Client: How does a nanobody grip a sheet where aromatic rings, which favor burial, lie beside charged side chains, which favor water or polar partners? My target is a zinc finger CHC2-type domain-containing protein from a Chloroflexota bacterium.

Target: MTMVDLPALKRRNPLGDVVEASGVQLRGQGRVRQGVCPFHEEQEGSFTVYADSERWFCFGCGEGGDVLDYVRRIDGLSLPQAIVRLNGGAGCDTSAAVVGGGPRPPPPPPRAAPPAPPPQPPAPPG

Starting nanobody: EVQLVESGGGLVQAGGSLRLSCAASGSTSDFFLIGWYRQAPGKQRVVVASIDDGDLIPYSNSVKGRFTISRDNAKNTVYLQMNSLKPEDTAVYYCWLLDLYFTPYWGQGTQVTVSS

The two are predicted to dock like this:
Amino acid sequence: MTMVDLPALKRRNPLGDVVEASGVQLRGQGRVRQGVCPFHEEQEGSFTVYADSERWFCFGCGEGGDVLDYVRRIDGLSLPQAIVRLNGGAGCDTSAAVVGGGPRPPPPPPRAAPPAPPPQPPAPPG
Amino acid sequence: EVQLVESGGGLVQAGGSLRLSCAASGSTSDFFLIGWYRQAPGKQRVVVASIDDGDLIPYSNSVKGRFTISRDNAKNTVYLQMNSLKPEDTAVYYCWLLDLYFTPYWGQGTQVTVSS
């Protein structure tokens, strides 16, 4: 039986490429690039992609994740659906093939944390 | 559980320097981001600087060139070197850490006061 090798899937789908393919224009050079966050309304570039860790984080809305989390959130997909999307499969034609919930919730909050900061835009690089 | 303990705050004259430290303890074998926010009286808490596991650092424009974040991997400690301090830098400075599951952890804060 075939099991999906998630590390290999993620290596085949660099986060920056997936983000740009979804319509977000990333600016900057090198290992940190920024763009307008697709998950909340803003005009500044608070959405940040970190190439070394292959993670994204938006300093404006406080959301973040890896490439699977991004695809799940941008398209409202379950984890298996996001895996299919990234594994080179065309999405199903329309509709009734999409079952279940909306975007995946963020990880659970810490038990005894001080107040979280409000969403903040990141400082642009100098 | 992660505990973050800030130290190094205090009173300093304008133009002076301070070095803040944040020691992480507890179940923090790996993290995504660690860094500093500050909150001036009556103002929103804002990011100052952060660093990821690969030492990639965005700085806010207001502190660029004056503040430097650094990390001691062996001690799970991050530092904020603050030079050329101005009265507008007066704030409570909070260490924060974002783990690999994007769970935020906050220190209790350390007061920095810059006198004119």
């Amino acid at each position: 039986m075939t099991m999906v090798d998630l590390p290999a899937l993620k290596r085949r789908n660099p986060l920056g490429d997936v983000v740009e393919a979804s319509g977000v224009q990333l600016r900057g050079q090198g290992r940190v690039r920024q763009g307008v966050c697709p998950f909340h309304e803003e005009q500044e570039g608070s959405f940040t992609v970190y190439a070394d860790s292959e993670r994204w984080f938006c300093f404006g809305c406080g959301e973040g994740g890896d490439v699977l989390d991004y695809v799940r959130r941008i398209d409202g997909l379950s984890l298996p659906q996001a895996i299919v999307r990234l594994n080179g499969g065309a999405g199903c034609d329309t509709s009734a093939a999409v079952v279940g919930g909306g975007p995946r919730p963020p990880p659970p909050p810490p038990r005894a944390a001080p107040p979280a900061p409000p969403p903040q835009p990141p400082a642009p690089p100098g | 559980e992660v505990q973050l303990v800030e130290s190094g705050g205090g009173l300093v004259q304008a133009g002076g320097s301070l070095r803040l430290s944040c020691a992480a303890s507890g179940s923090t074998s790996d993290f995504f981001l660690i860094g500093w926010y500050r909150q001036a009286p009556g103002k929103q808490r804002v990011v100052v600087a952060s660093i990821d596991d690969g030492d990639l650092i965005p700085y806010s424009n207001s502190v660029k060139g004056r503040f430097t974040i650094s990390r001691d991997n062996a001690k799970n400690t991050v530092y904020l070197q603050m030079n050329s301090l101005k009265p507008e830098d007066t704030a409570v400075y909070y260490c924060w850490l974002l783990d690999l599951y994007f769970t935020p952890y906050w220190g209790q804060g350390t007061q920095v006061t810059v006198s004119s």

Consultant: The structures and binding effects here are model predictions, so experiments might show something different. Each step makes replacements in the reference, the best nanobody so far. Numbering is sequential along each chain, not an antibody scheme.

Client: In the binder's CDR1, Phe32 rests on target Tyr50, Arg55 and Phe57. In CDR2, Gly54's backbone hydrogen-bonds to target Arg31, and in CDR3, Leu98 meets target Phe57. Do F32V, G54I and L98V weaken the interaction?

Consultant: Yes, the predicted weakening is large, and no reliable pose emerges. The valines may reach the target's rings poorly, but no replacement is isolated.

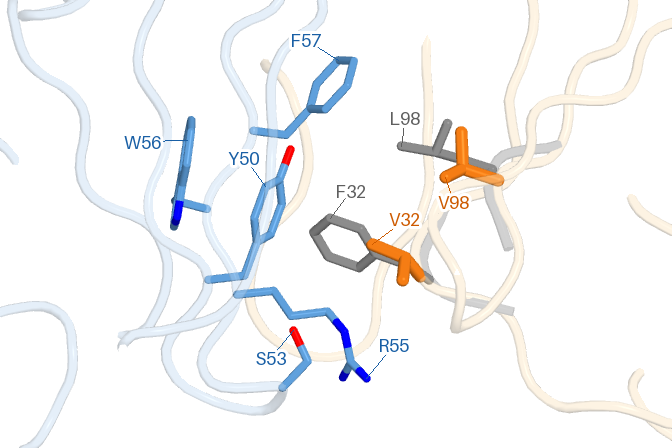
F32V and L98V near target Tyr50, Arg55 and Phe57, with old side chains gray, new ones orange and target residues blue. Dashes in these pictures mark polar contacts in a single prediction; the text follows the consensus of the predictions, so the two can differ.

Client: CDR3's Phe102 lies against target Arg55, Phe57, Gly64 and Gly65. After F102H, does binding go down?

Consultant: Yes, predicted binding drops sharply, and the placement becomes uncertain. Glycines leave backbone exposed for a ring to cover, and the smaller, more polar histidine probably covers it poorly.

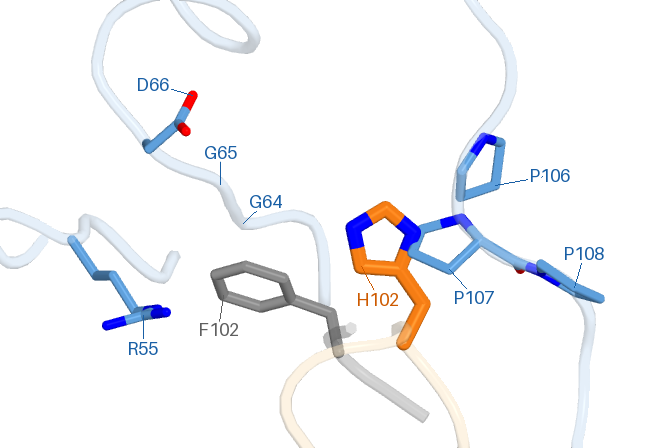
F102H near target Arg55, Gly64 and Gly65.

Client: What is expected from F102S at that same contact, with T103M and P104Y, where the old residues have no steady partner?

Consultant: Probably greatly diminished binding, with no dependable pose. Losing the ring could suffice, though the neighbors may contribute.

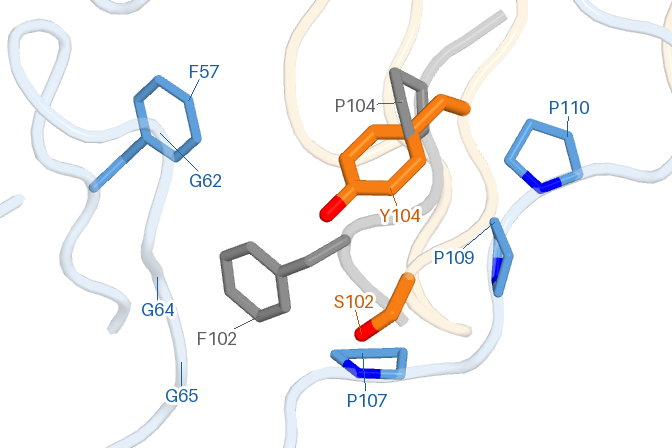
F102S and P104Y near target Phe57, Gly64 and Gly65.

Client: CDR2's Tyr59 has no steady contact, and CDR3's Tyr101 grazes target Pro107. Is Y59S with Y101W an upgrade?

Consultant: No, a large predicted downgrade, leaving the pose unresolved. Such sparse contacts don't explain it.

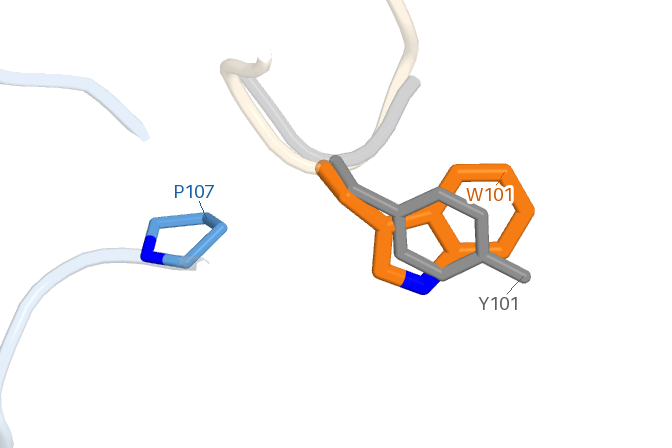
Y101W near target Pro107.

Client: Does Y59Q alone, at that noncontacting position, weaken the interaction?

Consultant: Yes, the modelled interaction weakens, and no trustworthy pose remains. Tyr59 might support the nanobody's own structure, but its target contacts offer no explanation.

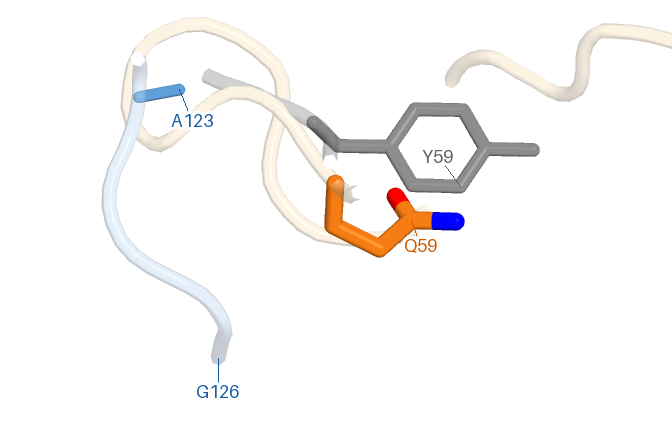
Y59Q with target Ala123 and Gly126.

Client: CDR2's Leu56 touches target Arg31, Val32 and Asp52, while CDR3's Pro104 has no steady partner. After L56I and P104N, does binding go down?

Consultant: No, predicted binding goes up, and this becomes the reference. Ile56 only brushes target Val32, and Asn104 target Pro119. Binder Phe32 trades target Phe57 for Ser53, and binder Leu100 gains packing against target Arg55. The benefit may be indirect, and neither replacement can claim it alone.

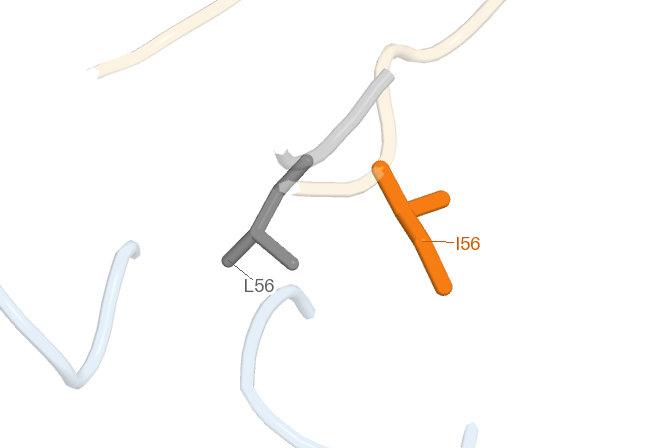
L56I, with no target residue near enough to draw.

Client: Binder Phe32 now touches target Tyr50, Ser53 and Arg55. CDR3's Leu100 meets that arginine through packing and a backbone hydrogen bond, and Phe102 covers it and the target's glycine pair. What is expected from F32Y, L100S and F102L?

Consultant: Probably much poorer binding, without a settled pose. All three alter the arginine's surroundings, and losing the ring at 102 is one plausible cause.

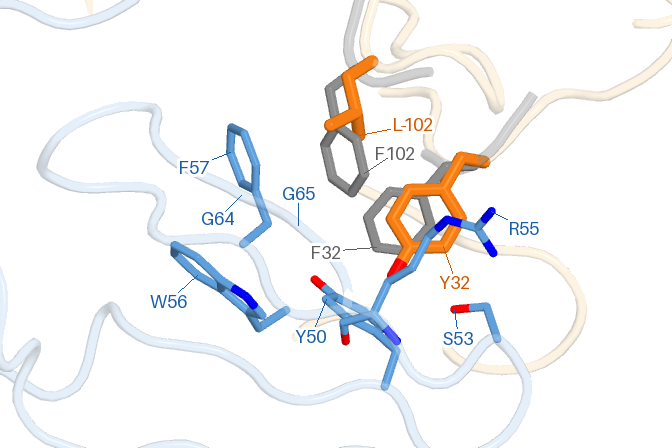
F102L and F32Y near target Tyr50, Arg55, Gly64 and Gly65.

Client: The binder's own Asp52, in CDR2, shares target Tyr50 with Phe32, while Leu98 meets target Phe57. Is F32Y with D52N and L98I an upgrade?

Consultant: No, a steep computed downgrade, with no convincing placement. The added hydroxyl at 32 may be hard to accommodate, but it is never tested alone.

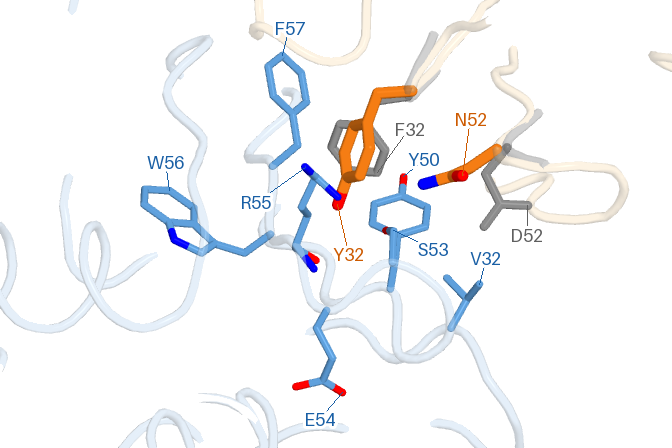
F32Y and D52N near target Tyr50, Ser53 and Arg55.

Client: Do D52N and L98I weaken the interaction when joined instead by L100I, at the leucine on target Arg55?

Consultant: Yes, it is predicted to weaken. Asn52 and Ile98 keep their partners, but Ile100 scarcely reaches the arginine. The pose shifts, and framework Trp106 loses target Gln120 and Pro122. Branching near the backbone may fit CDR3 poorly.

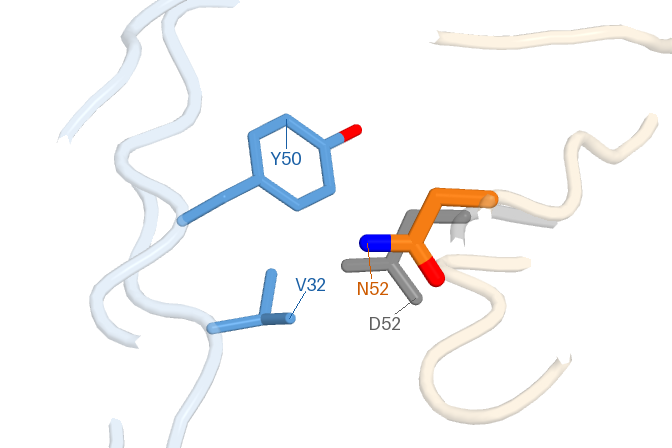
D52N near target Val32 and Tyr50.

Client: CDR2's Ser50 touches target Phe59, while Leu98 and Leu100 meet target Phe57 and Arg55. After S50G, L98V and L100R, does binding go down?

Consultant: Yes, far down in the prediction, with no clear pose. Two side chains shrink beside target rings and an arginine faces another, so lost packing and charge repulsion are both plausible.

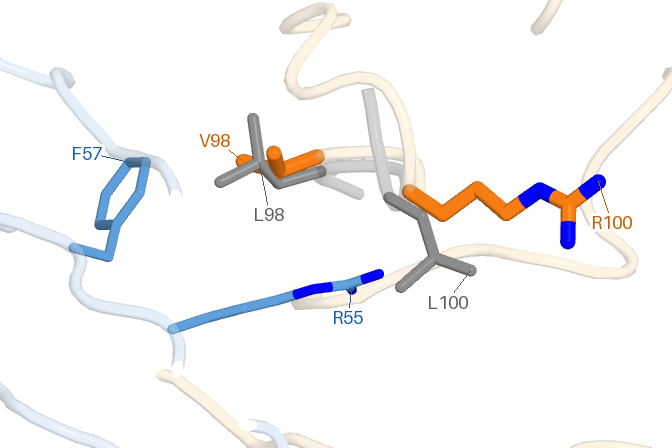
L98V and L100R near target Arg55 and Phe57.

Client: What is expected from L100N alone, replacing the leucine that packs against target Arg55 and bonds to it through the backbone?

Consultant: Probably improved binding, making this the reference. Asn100 hydrogen-bonds to that arginine, whose charged tip may prefer an amide to a hydrocarbon. The pose shifts, and framework Tyr37 gains a hydrogen bond to target Phe59's backbone, while binder Phe32 loses target Ser53 and Trp106 loses target Gln120.

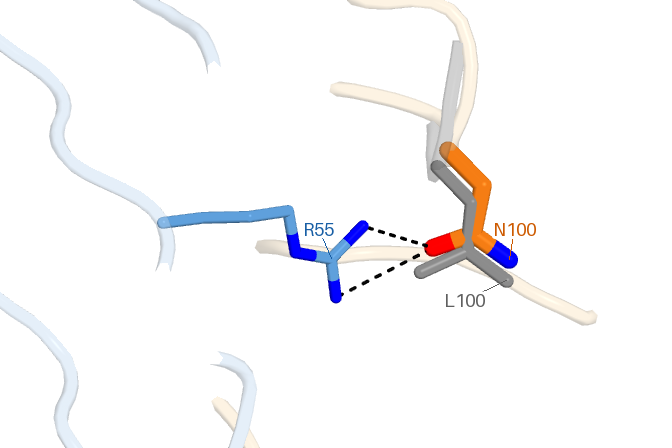
L100N beside target Arg55.

Client: CDR2's Ile57 touches target Val32, Leu98 meets target Phe57, and Phe102 covers target Arg55, Phe57 and the glycines. Is I57P with L98M and F102G an upgrade?

Consultant: No, a large predicted downgrade. Met98 keeps its partner, but Pro57 only skims target Val32, Gln34 and Tyr50, and Gly102 merely grazes target Arg111. Binder Tyr37 loses its hydrogen bond, though Asn100 adds a backbone bond to target Arg55. Uncovering the glycines is probably costly.

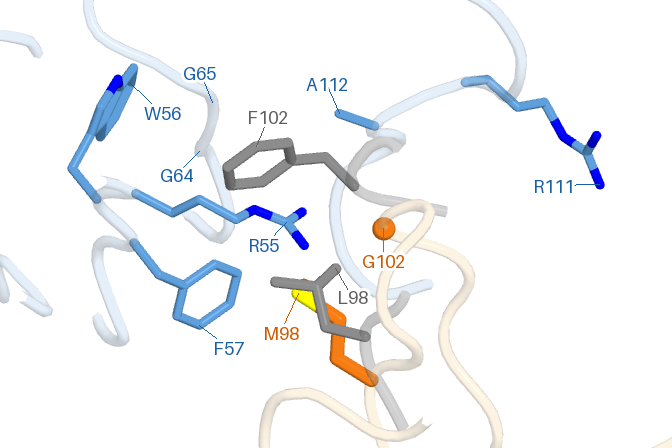
F102G and L98M near target Arg55, Phe57, Gly64 and Gly65.

Client: CDR1's Leu33 nestles among target Tyr50, Phe57 and Phe59. Does L33M weaken the interaction?

Consultant: Yes, the computed interaction weakens. Met33 touches the same rings, but binder Phe102 loses target Phe57. Leucine's branched shape may fit better than a longer, flexible chain.

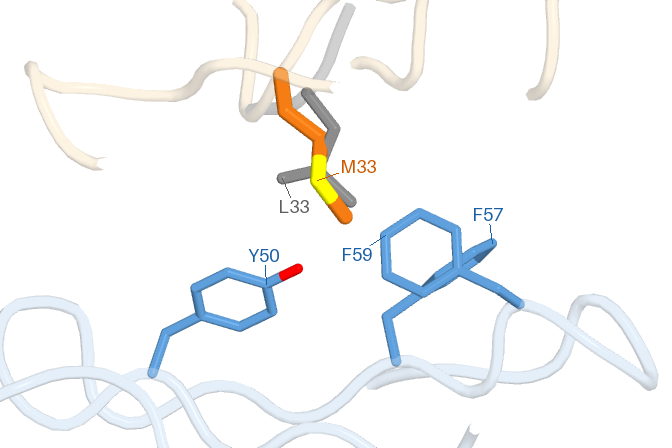
L33M among target Tyr50, Phe57 and Phe59.

Client: Take that same leucine, Ser50 beside target Phe59, and Phe102 over the target's glycines. After L33R, S50M and F102T, does binding go down?

Consultant: Yes, predicted binding falls greatly, and the pose is undetermined. Burying a charge, crowding position 50 and removing a ring could each hurt.

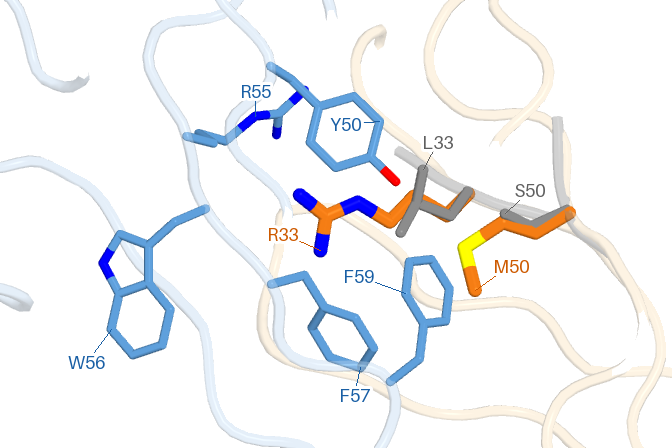
L33R and S50M near target Tyr50, Phe57 and Phe59.

Client: What is expected from just I57P and L98M, at the contacts with target Val32 and Phe57?

Consultant: Probably diminished binding. Both contacts persist and binder Asn100 gains packing on target Arg55, but the pose shifts and binder Tyr37 loses its hydrogen bond, which may explain the decline. It is milder than with F102G included, supporting that ring's importance.

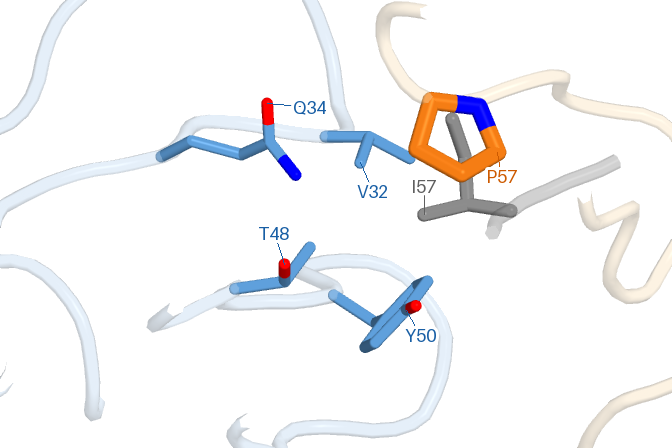
I57P near target Val32, Gln34, Thr48 and Tyr50.

Client: Binder Phe32 rests on target Tyr50 and Arg55, binder Asp52 on that same tyrosine, and binder Ile57 on target Val32. Is F32L with D52L and I57V an upgrade?

Consultant: No, a large predicted downgrade, and the nanobody has no reliable placement. Changing two partners of target Tyr50 at once may spoil the fit around that ring, though no single replacement can be blamed.

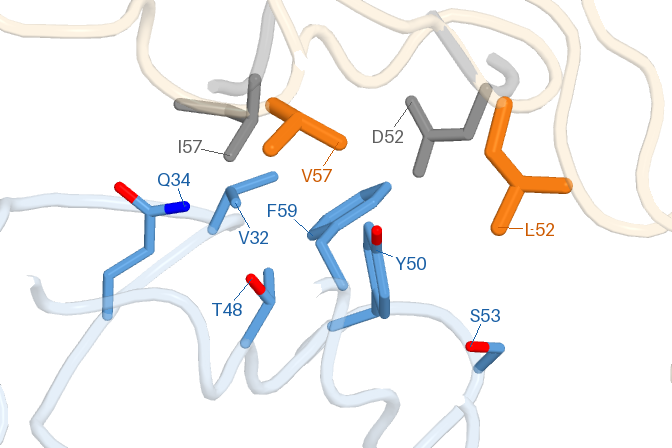
I57V and D52L near target Val32, Thr48 and Tyr50.

Client: Binder Gly54 and Tyr101 now lack steady contacts, while Phe102 still covers target Arg55, Phe57, Gly64 and Gly65. Do G54S, Y101W and F102W weaken the interaction?

Consultant: No, the predicted interaction tightens greatly, making this the new reference. Trp102 covers target Arg55 and both glycines, Ser54 brushes target Arg31 and Asp52, and Trp101 finds no steady partner. The pose shifts, bringing binder Ile56 against target Arg31 and Val32, and Pro58 against target Thr48. The broader ring at 102 may suit the glycine patch, but the three replacements cannot be separated.

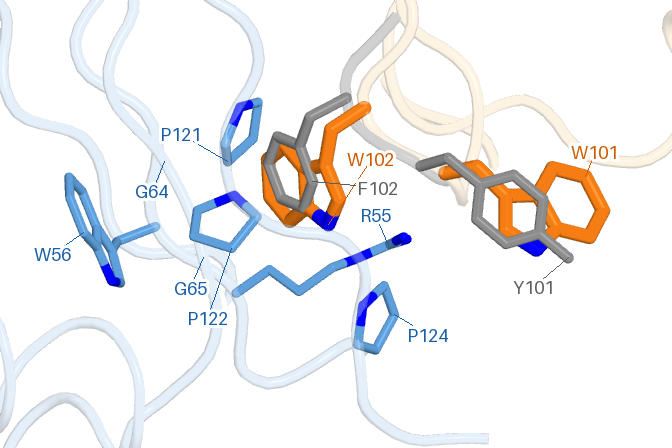
F102W and Y101W near target Arg55, Gly64 and Gly65.

Client: Which design comes out best overall?

Consultant: That one, carrying G54S, L56I, L100N, Y101W, F102W and P104N. It is predicted to bind far better than the start, with a confidently modelled interface.

Final nanobody: EVQLVESGGGLVQAGGSLRLSCAASGSTSDFFLIGWYRQAPGKQRVVVASIDDSDIIPYSNSVKGRFTISRDNAKNTVYLQMNSLKPEDTAVYYCWLLDNWWTNYWGQGTQVTVSS

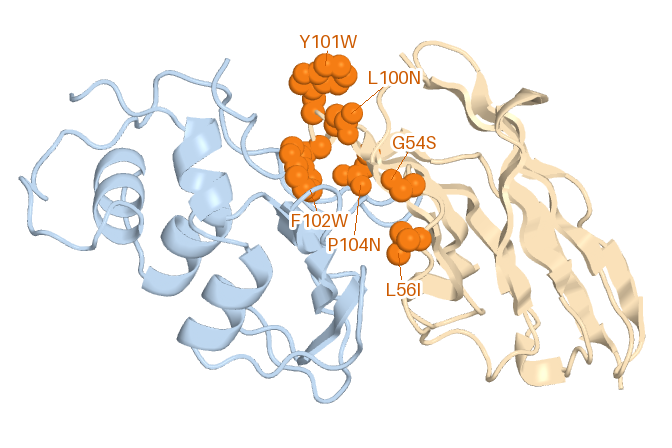
The whole final complex, with the target pale blue, the binder pale orange and side chains differing from the start as orange spheres.

Client: What does this target want from a binder?

Consultant: The predictions favor a large aromatic at binder position 102, over target Arg55, Gly64 and Gly65, and a hydrogen-bonding asparagine at 100 for that arginine. They favor keeping binder Phe32, Leu33, Trp96 and Leu98 as a hydrophobic cover for target Tyr50, Phe57 and Phe59, flanked by binder Val47, Ser50 and Asp52. Nonpolar Ile56 and Pro58 extend the binder's contact to target Val32.

They disfavor histidine at binder position 102, methionine at 33, and replacing binder Tyr59 despite its lack of contacts. On evidence from combined replacements only, they also disfavor nonaromatic residues at 102, arginine at 33 or 100, proline at 57, and changes to Phe32 or Leu98. Against this target's rings, shape appears to matter as well as hydrophobicity.